The target is a DUF977 family protein from Kosakonia, possibly a single domain of it: MPRPNTPEERAACINVIIEETRYRGRLTTADVVKMFKLHRSTAEKYIREAVRKGGLIRHGRCGIFRDVRATIDFDYQRFTSKAPDIATNPGVFKIMTNQQLIAAAEHAARYVPLATAQLITALAQAVQQVERLKGGKRE

The starting binder is a nanobody: QVQLQESGGGLVQPGGSLRLSCAASGSLSSLIDIGWYRQAPGKQRELVAAIIIGLPPKYADSVKGRFTISRDNAKNTVYLQMNSLKPEDTAVYYCTAIRRYSGFDYWGQGTQVTVSS

Modelled complex:
Amino acid sequence: MPRPNTPEERAACINVIIEETRYRGRLTTADVVKMFKLHRSTAEKYIREAVRKGGLIRHGRCGIFRDVRATIDFDYQRFTSKAPDIATNPGVFKIMTNQQLIAAAEHAARYVPLATAQLITALAQAVQQVERLKGGKRE
Amino acid sequence: QVQLQESGGGLVQPGGSLRLSCAASGSLSSLIDIGWYRQAPGKQRELVAAIIIGLPPKYADSVKGRFTISRDNAKNTVYLQMNSLKPEDTAVYYCTAIRRYSGFDYWGQGTQVTVSS
């Protein structure tokens, strides 16, 4: 019968979770289970505390992330589908299309103060309008 | 990258003892965990014992009281002392580790332990 971890043991695990997430950019519940040989429910409890204590970001069912930039990098891979894992191959990051830039800007706007979000949205709209003007000048 | 080299396996009679060794290519302090899994023919790999940063050693229920995991930091080596061996302990024993700041498990090649009359 496994005994519960002591408060000191729990704190040590949570500190490692925070540091690993900061270095890797992303950590999942499965990663925590594997690292500490924990039951999944315990790992989820430790992750919740790590997010609160470390200022990490939970991003849907994709895990916990160091910061907004890490969520953008992760979502960029999903939008491009053909891009390799940025965490593994940072030198293969490709120039994004205007549609990809707009999507990334809209994603980032969800995580910033309102005034900054409004500026990001206005910029995305301006990029979209430039694309319409280029298309309209084609004859 | 972590390299792990197991040694100490072999043939032993029921009730006997063996000590497995796992030498790591770098400092043990750079690891989140290091320990042993085993796999018997036709069965899934199972955790045997692990040394985990910040936690007491963990053991599978089937080996508690009979097996002891320990480490020698100066030699970057982890030991599994296996006492009161039973035929059910027959398996390939793998040293495994997770390094700080890595998303990968590292595995040795395995060492055979056979407990048989």

The site is mostly helical. Target residues A12, C13, V16, Y23, M35 and F36 offer nonpolar surface, E9, E19 and E20 are acidic, and R24 and K34 are basic. The target's loops add R3, N5, K37 and L38. The nanobody meets this site with CDR1, CDR2, CDR3 and part of its framework. Numbering runs sequentially along each chain and follows no antibody scheme.

All structures and effects on binding here are computed, not measured in a laboratory. Each mutant is made from the running best, initially the starting binder, and compared with it.

## D to G at position 33

Binder D33, in CDR1, forms a salt bridge with target K37. If D to G at position 33 were the only difference from the running best, would binding remain the same?

No, it is predicted to fall sharply. The mutant cannot be placed reliably on the target, and it is set aside. Glycine has no side chain to reach a polar partner and makes the backbone more flexible, and either could contribute.

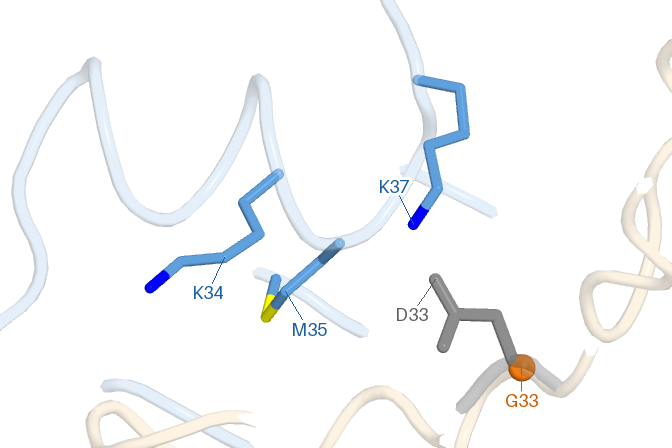
D to G at position 33, overlaid on the running best's pose near target K34, M35 and K37, with the old side chain gray, the new one orange and target residues blue. The close-ups each come from a single predicted structure, whose polar contacts are dashed; the description keeps to bonds found in a majority of the models.

## I to V at position 52

Binder I52, in CDR2, rests against target F36 and K37. Is the binder improved by I to V at position 52?

It appears not: predicted binding is far worse, with no dependable bound arrangement, so I52 stays. Valine is just one carbon shorter, which suggests that the full reach of isoleucine matters against the aromatic ring and the lysine's nonpolar stem.

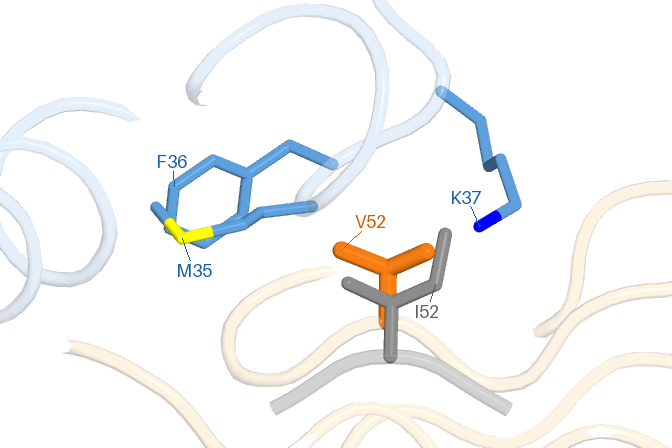
I to V at position 52, overlaid on the running best's pose beside target M35, F36 and K37.

## P to K at position 56

Binder P56, in CDR2, lies against target E9. Would you expect P to K at position 56 to improve, impair or maintain binding?

It likely maintains it, and the running best keeps proline. The new lysine makes a backbone hydrogen bond to target E9 but brings positive charge close to target R3. Elsewhere, binder K58 gains a hydrogen bond to the backbone of target F36, while binder I53 leaves target V16. These gains and losses may roughly cancel.

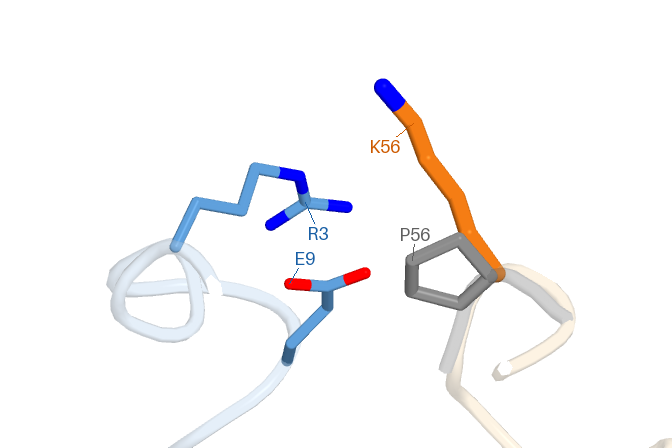
P to K at position 56, with target R3 and E9.

## D to S at position 33

Binder D33 still pairs with the charge of target K37. Would D to S at position 33 hurt the binder's grip?

Yes, the predicted grip is much weaker, and no convincing complex emerges. Aspartate stays. Serine can form hydrogen bonds, but it may be too short to reach useful partners from here.

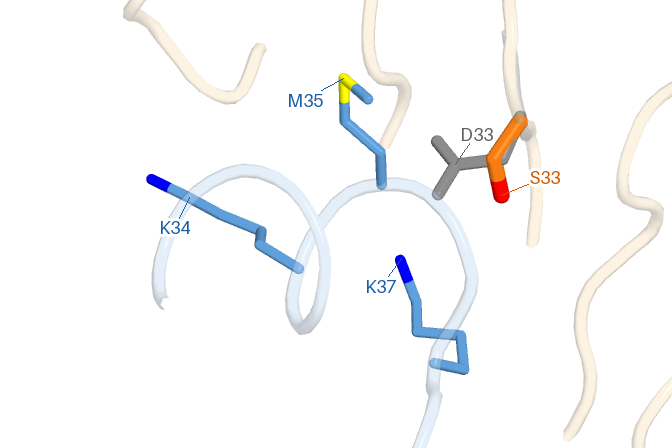
D to S at position 33, overlaid on the running best's pose near target K34, M35 and K37.

## I to L at position 53, S to L at position 102

Binder I53, in CDR2, touches target V16, and binder S102, in CDR3, makes a backbone hydrogen bond to target R24. After I to L at position 53 and S to L at position 102, does binding go down?

Yes, it is predicted to drop steeply, and neither mutation is kept. The binder's placement becomes uncertain. One leucine changes the branching of a nonpolar contact and the other adds bulk beside charged residues, but their effects cannot be separated.

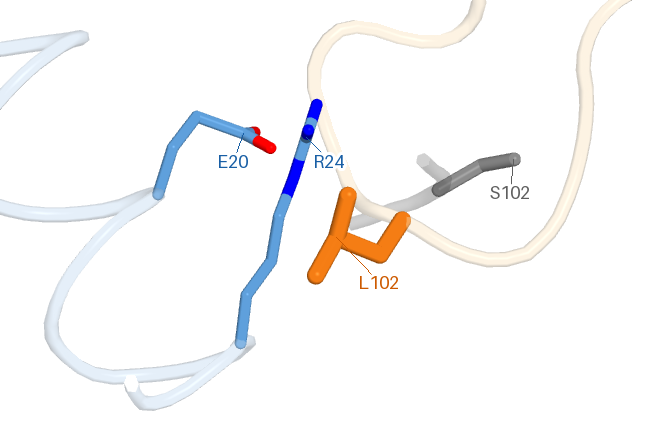
S to L at position 102, overlaid on the running best's pose near target E20 and R24.

## Y to W at position 101

Binder Y101, in CDR3, lies against target E19, E20 and Y23. It hydrogen-bonds to E19 and, through a backbone interaction, to E20. With Y to W at position 101 as the only difference, would binding stay the same?

No, it is expected to decrease greatly, and tyrosine stays. There is no trustworthy model of this complex. Tryptophan is larger and lacks the hydroxyl, so losing the bond to target E19 may be costly in this version of the binder.

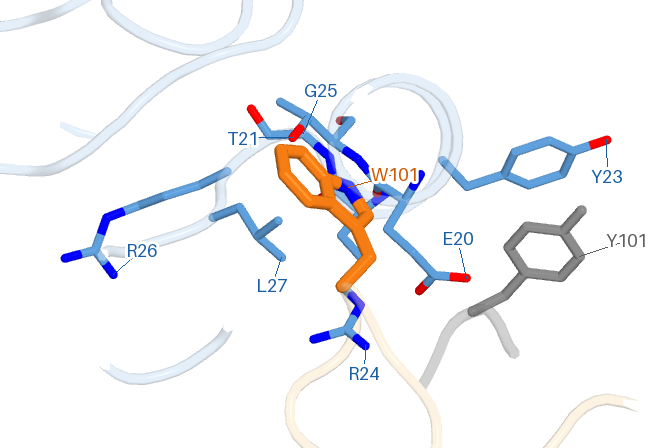
Y to W at position 101, overlaid on the running best's pose among target E20, T21, Y23, R24, G25, R26 and L27.

## I to D at position 98

Binder I98, in CDR3, sits against target K34 and M35. Does I to D at position 98 make a better binder?

It appears not: predicted binding worsens, and I98 stays. The aspartate forms a salt bridge with target K34, but the binder shifts. Binder Y37 loses target K37, and binder I53 loses target V16. Outside the site, binder Q44 meets target Y111, and binder R45 hydrogen-bonds to the backbone of target A109 and V112. The new charge pair apparently cannot replace nonpolar cover over target M35.

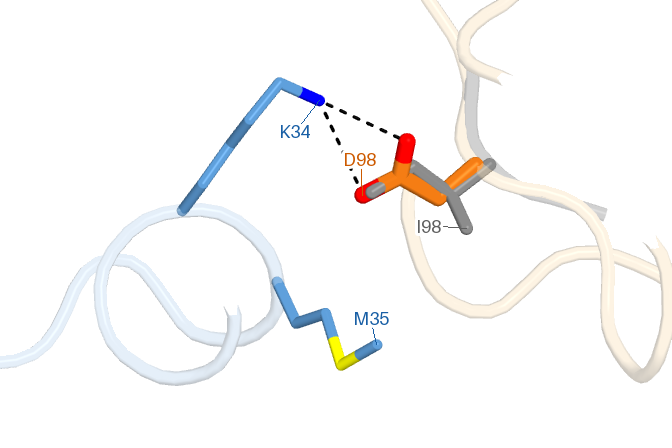
I to D at position 98 beside target K34 and M35, with the earlier binder overlaid on the mutant's pose.

## I to T at position 32, P to A at position 56

Binder I32, in CDR1, contacts target E20 and M35, while binder P56 touches target E9. Do I to T at position 32 and P to A at position 56 together improve, impair or maintain binding?

They likely impair it severely, leaving no reliable placement, and both are dropped. Threonine puts a smaller, polar group against target M35, and alanine relaxes the CDR2 backbone. This mutant alone cannot tell us which matters.

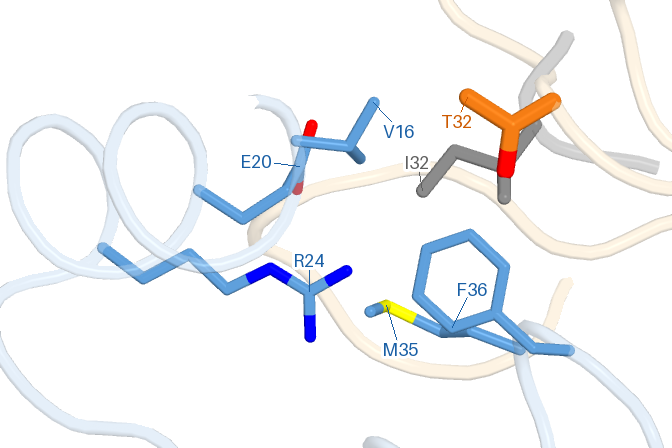
I to T at position 32, overlaid on the running best's pose near target V16, E20, R24, M35 and F36.

## G to D at position 103

Binder G103, in CDR3, only grazes target R24. Would G to D at position 103 loosen the binder's hold?

No, it is predicted to strengthen it, and this mutant becomes the running best. The aspartate forms a salt bridge with target R24. The likely advantage is that it adds a complementary charge without giving up an existing side-chain contact.

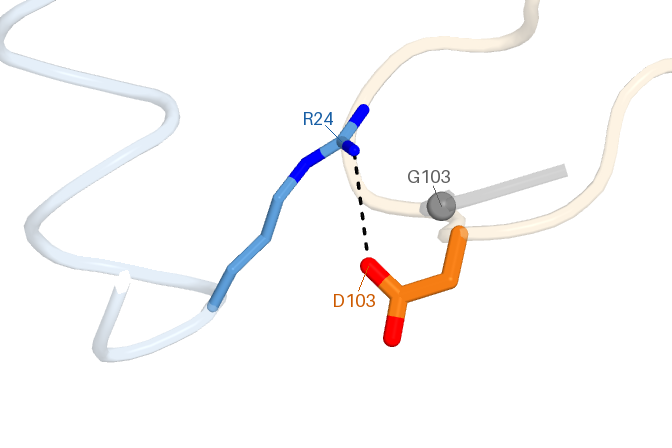
G to D at position 103, with target R24.

## D to N at position 33

In the running best, which now carries D103, binder D33 keeps its salt bridge to target K37. Does binding fall after D to N at position 33?

No, predicted binding rises instead, and N33 joins the running best. Asparagine hydrogen-bonds to the backbone of target K34 and M35. Binder Y37 trades its nonpolar contact with target K37 for a hydrogen bond, while binder I32 loses contact with target V16 and F36.

The charge at position 33 is thus dispensable here. Asparagine keeps the reach that glycine and serine lack, and its amide can donate hydrogen bonds to backbone carbonyls, which probably explains the gain.

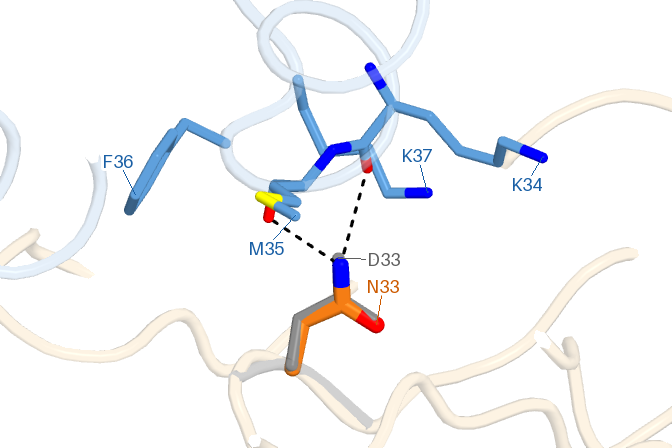
D to N at position 33, with target K34, M35, F36 and K37.

## Y to I at position 106

Binder Y106, in CDR3, has no consistent contact with the target. If Y to I at position 106 were the only change, would binding remain the same?

Yes, it is predicted to stay about the same, and tyrosine is retained. Isoleucine finds no lasting partner either. The binder does shift and loses the salt bridge from its D103 to target R24, and the contacts do not explain why this costs so little.

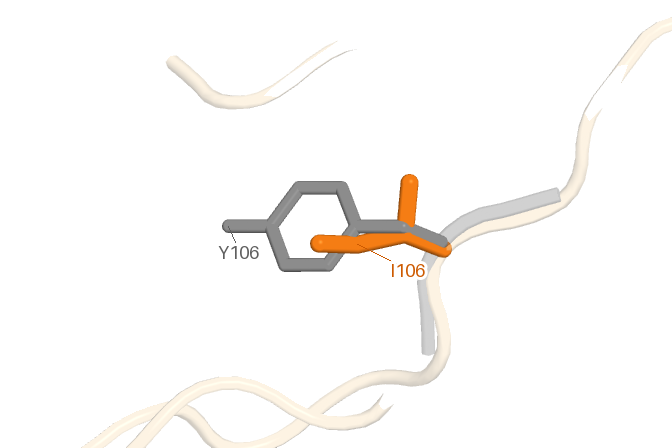
Y to I at position 106, with no target residue near enough to be drawn.

## D to R at position 105

Binder D105, in CDR3, rests against target K34 and forms a salt bridge with it. Is the binder improved by D to R at position 105?

It appears not: predicted binding is far weaker, so D105 stays. The arginine lands near the positive charge of target K37, the binder moves, and its framework residue L47 loses contact with that lysine. Replacing attraction with repulsion is the probable cause.

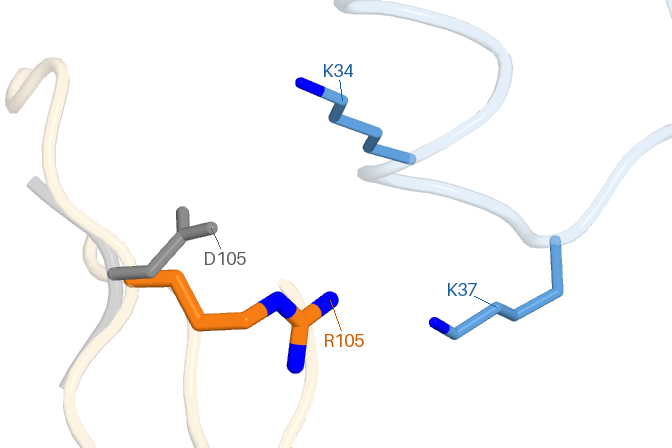
D to R at position 105, with target K34 and K37.

## P to A at position 56

Binder P56 still touches target E9. Will P to A at position 56, on its own, improve, impair or maintain binding?

It likely maintains it, and the running best is unchanged. Alanine makes a backbone hydrogen bond to target E9, as lysine does, so the proline ring seems optional. This casts suspicion on T32 in the earlier double mutant, although the binder has changed since then.

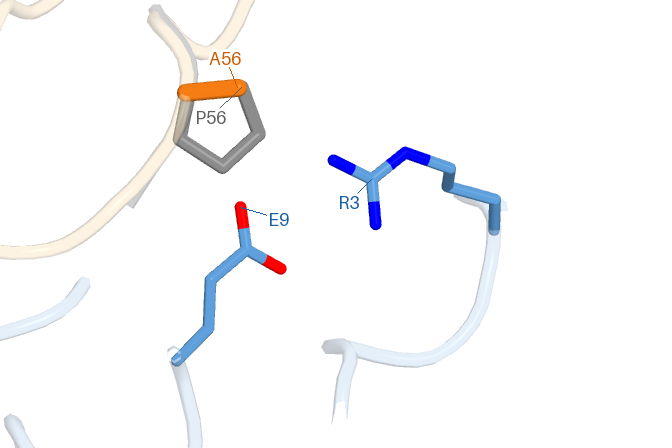
P to A at position 56, with target R3 and E9.

## N to Y at position 33

Binder N33 hydrogen-bonds to the backbone of target K34 and M35. Would N to Y at position 33 hurt the grip?

Yes, it is predicted to weaken it greatly, and N33 stays. The mutant finds no credible seat on the target. A large ring probably cannot fit where the amide meets the backbone. Taken together, the mutants here point to a polar side chain of intermediate size.

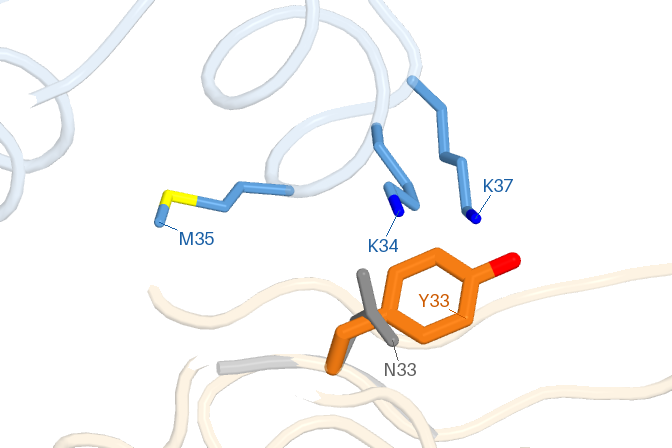
N to Y at position 33, overlaid on the running best's pose near target K34, M35 and K37.

## Y to W at position 101, with N33 and D103

Binder Y101 now lies against target E20 and Y23 and keeps its backbone hydrogen bond to E20, but has no bond to E19. In this setting, does Y to W at position 101 lower binding?

No, predicted binding stays about level, and tyrosine is retained. Tryptophan covers target E19, E20 and Y23 and preserves the backbone bond. Perhaps there is no longer a hydroxyl interaction to lose, or N33 and D103 steady the complex. The same mutation can fare very differently as its surroundings change.

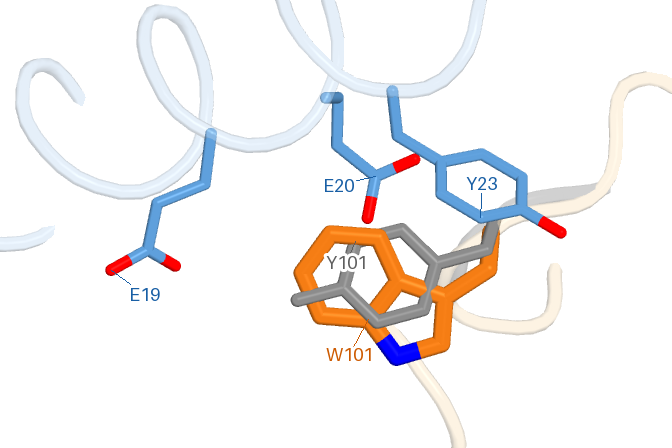
Y to W at position 101, with target E19, E20 and Y23.

## I to V at position 32, I to D at position 53

Binder I32 contacts target E20 and M35, and binder I53 contacts target V16. With I to V at position 32 and I to D at position 53, would binding remain the same?

No, it is predicted to decrease sharply, and both isoleucines stay. Valine keeps target M35 but loses E20, while aspartate leaves target V16 and merely brushes F36. The binder shifts, breaking the salt bridge between its D103 and target R24. Reduced nonpolar cover and a charge beside a hydrophobic patch are both plausible causes.

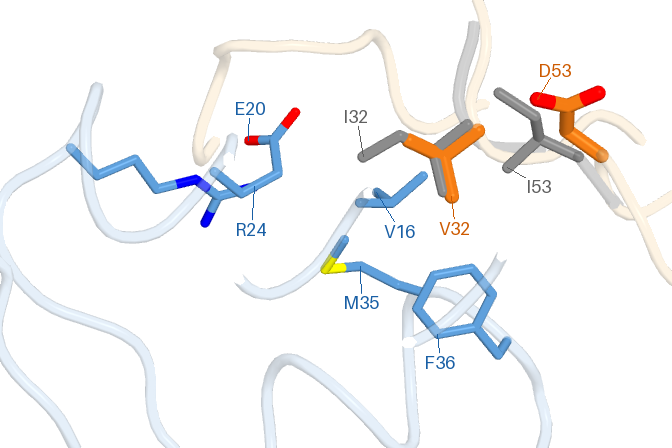
I to V at position 32 and I to D at position 53, with target V16, E20, R24, M35 and F36.

## A to I at position 50, F to G at position 104

Neither binder A50, in CDR2, nor binder F104, in CDR3, touches the target consistently. Is the binder improved by A to I at position 50 together with F to G at position 104?

It appears so: predicted binding improves, and both mutations enter the running best. Binder I50 reaches target K37, while G104 has no regular partner. Binder K58 gains a hydrogen bond to the backbone of target F36, and binder I98 regains contact with target M35. Binder D105 lies less closely against target K34 but keeps the salt bridge. Isoleucine may fill space beside the lysine and glycine may let CDR3 settle, but neither can be credited alone.

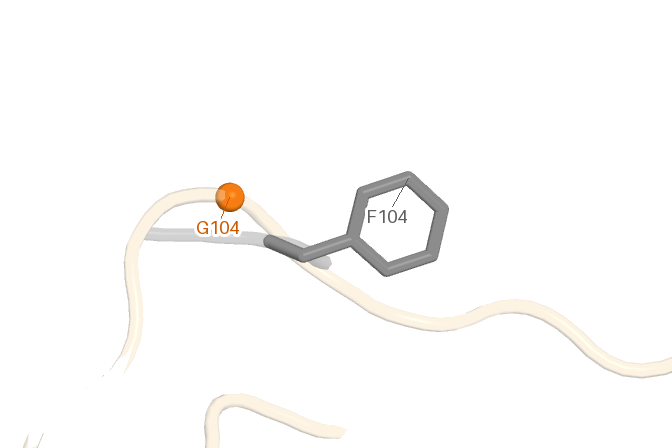
F to G at position 104, with no target residue near enough to be drawn.

## The overall best

The best design carries N33, I50, D103 and G104. Its interface is modelled with confidence, and it is predicted to bind far better than the starting binder.

Its sequence is: QVQLQESGGGLVQPGGSLRLSCAASGSLSSLINIGWYRQAPGKQRELVAIIIIGLPPKYADSVKGRFTISRDNAKNTVYLQMNSLKPEDTAVYYCTAIRRYSDGDYWGQGTQVTVSS

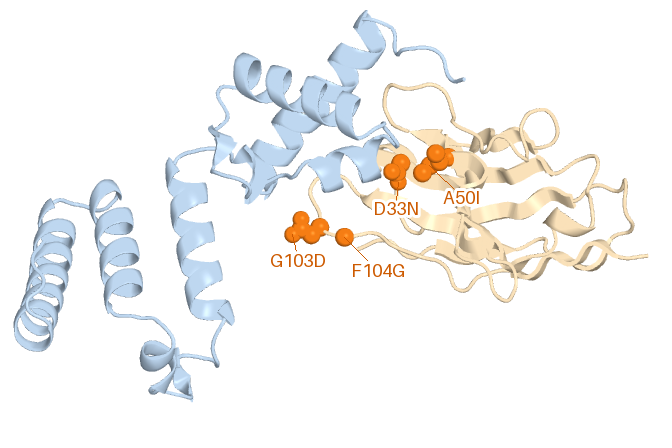
The whole final complex, with the target pale blue, the binder pale orange and the side chains that differ from the start as orange spheres.

## What this target wants

The predictions favor a nonpolar core over target V16, M35 and F36, supplied by binder I32, I52, I53, L55 and I98. Target K37 is surrounded by binder L47, I50 and I52, with a hydrogen bond from binder Y37. The target backbone provides further anchors: K34 and M35 for the amide of binder N33, and F36 and K37 for binder K58.

In CDR3, they favor matched charges, with binder R100 facing target E19 and E20, D103 facing target R24, and D105 facing target K34. An aromatic residue at binder position 101 lies against target E20 and Y23. Binder positions 56 and 106 tolerate the substitutions tried, without a clear gain.

The predictions argue against shortening binder I52, placing a charge at position 98, reversing the charge at 105, or using a very small or bulky residue at 33. They also suggest keeping the isoleucines at 32 and 53, though that evidence comes only from double mutants.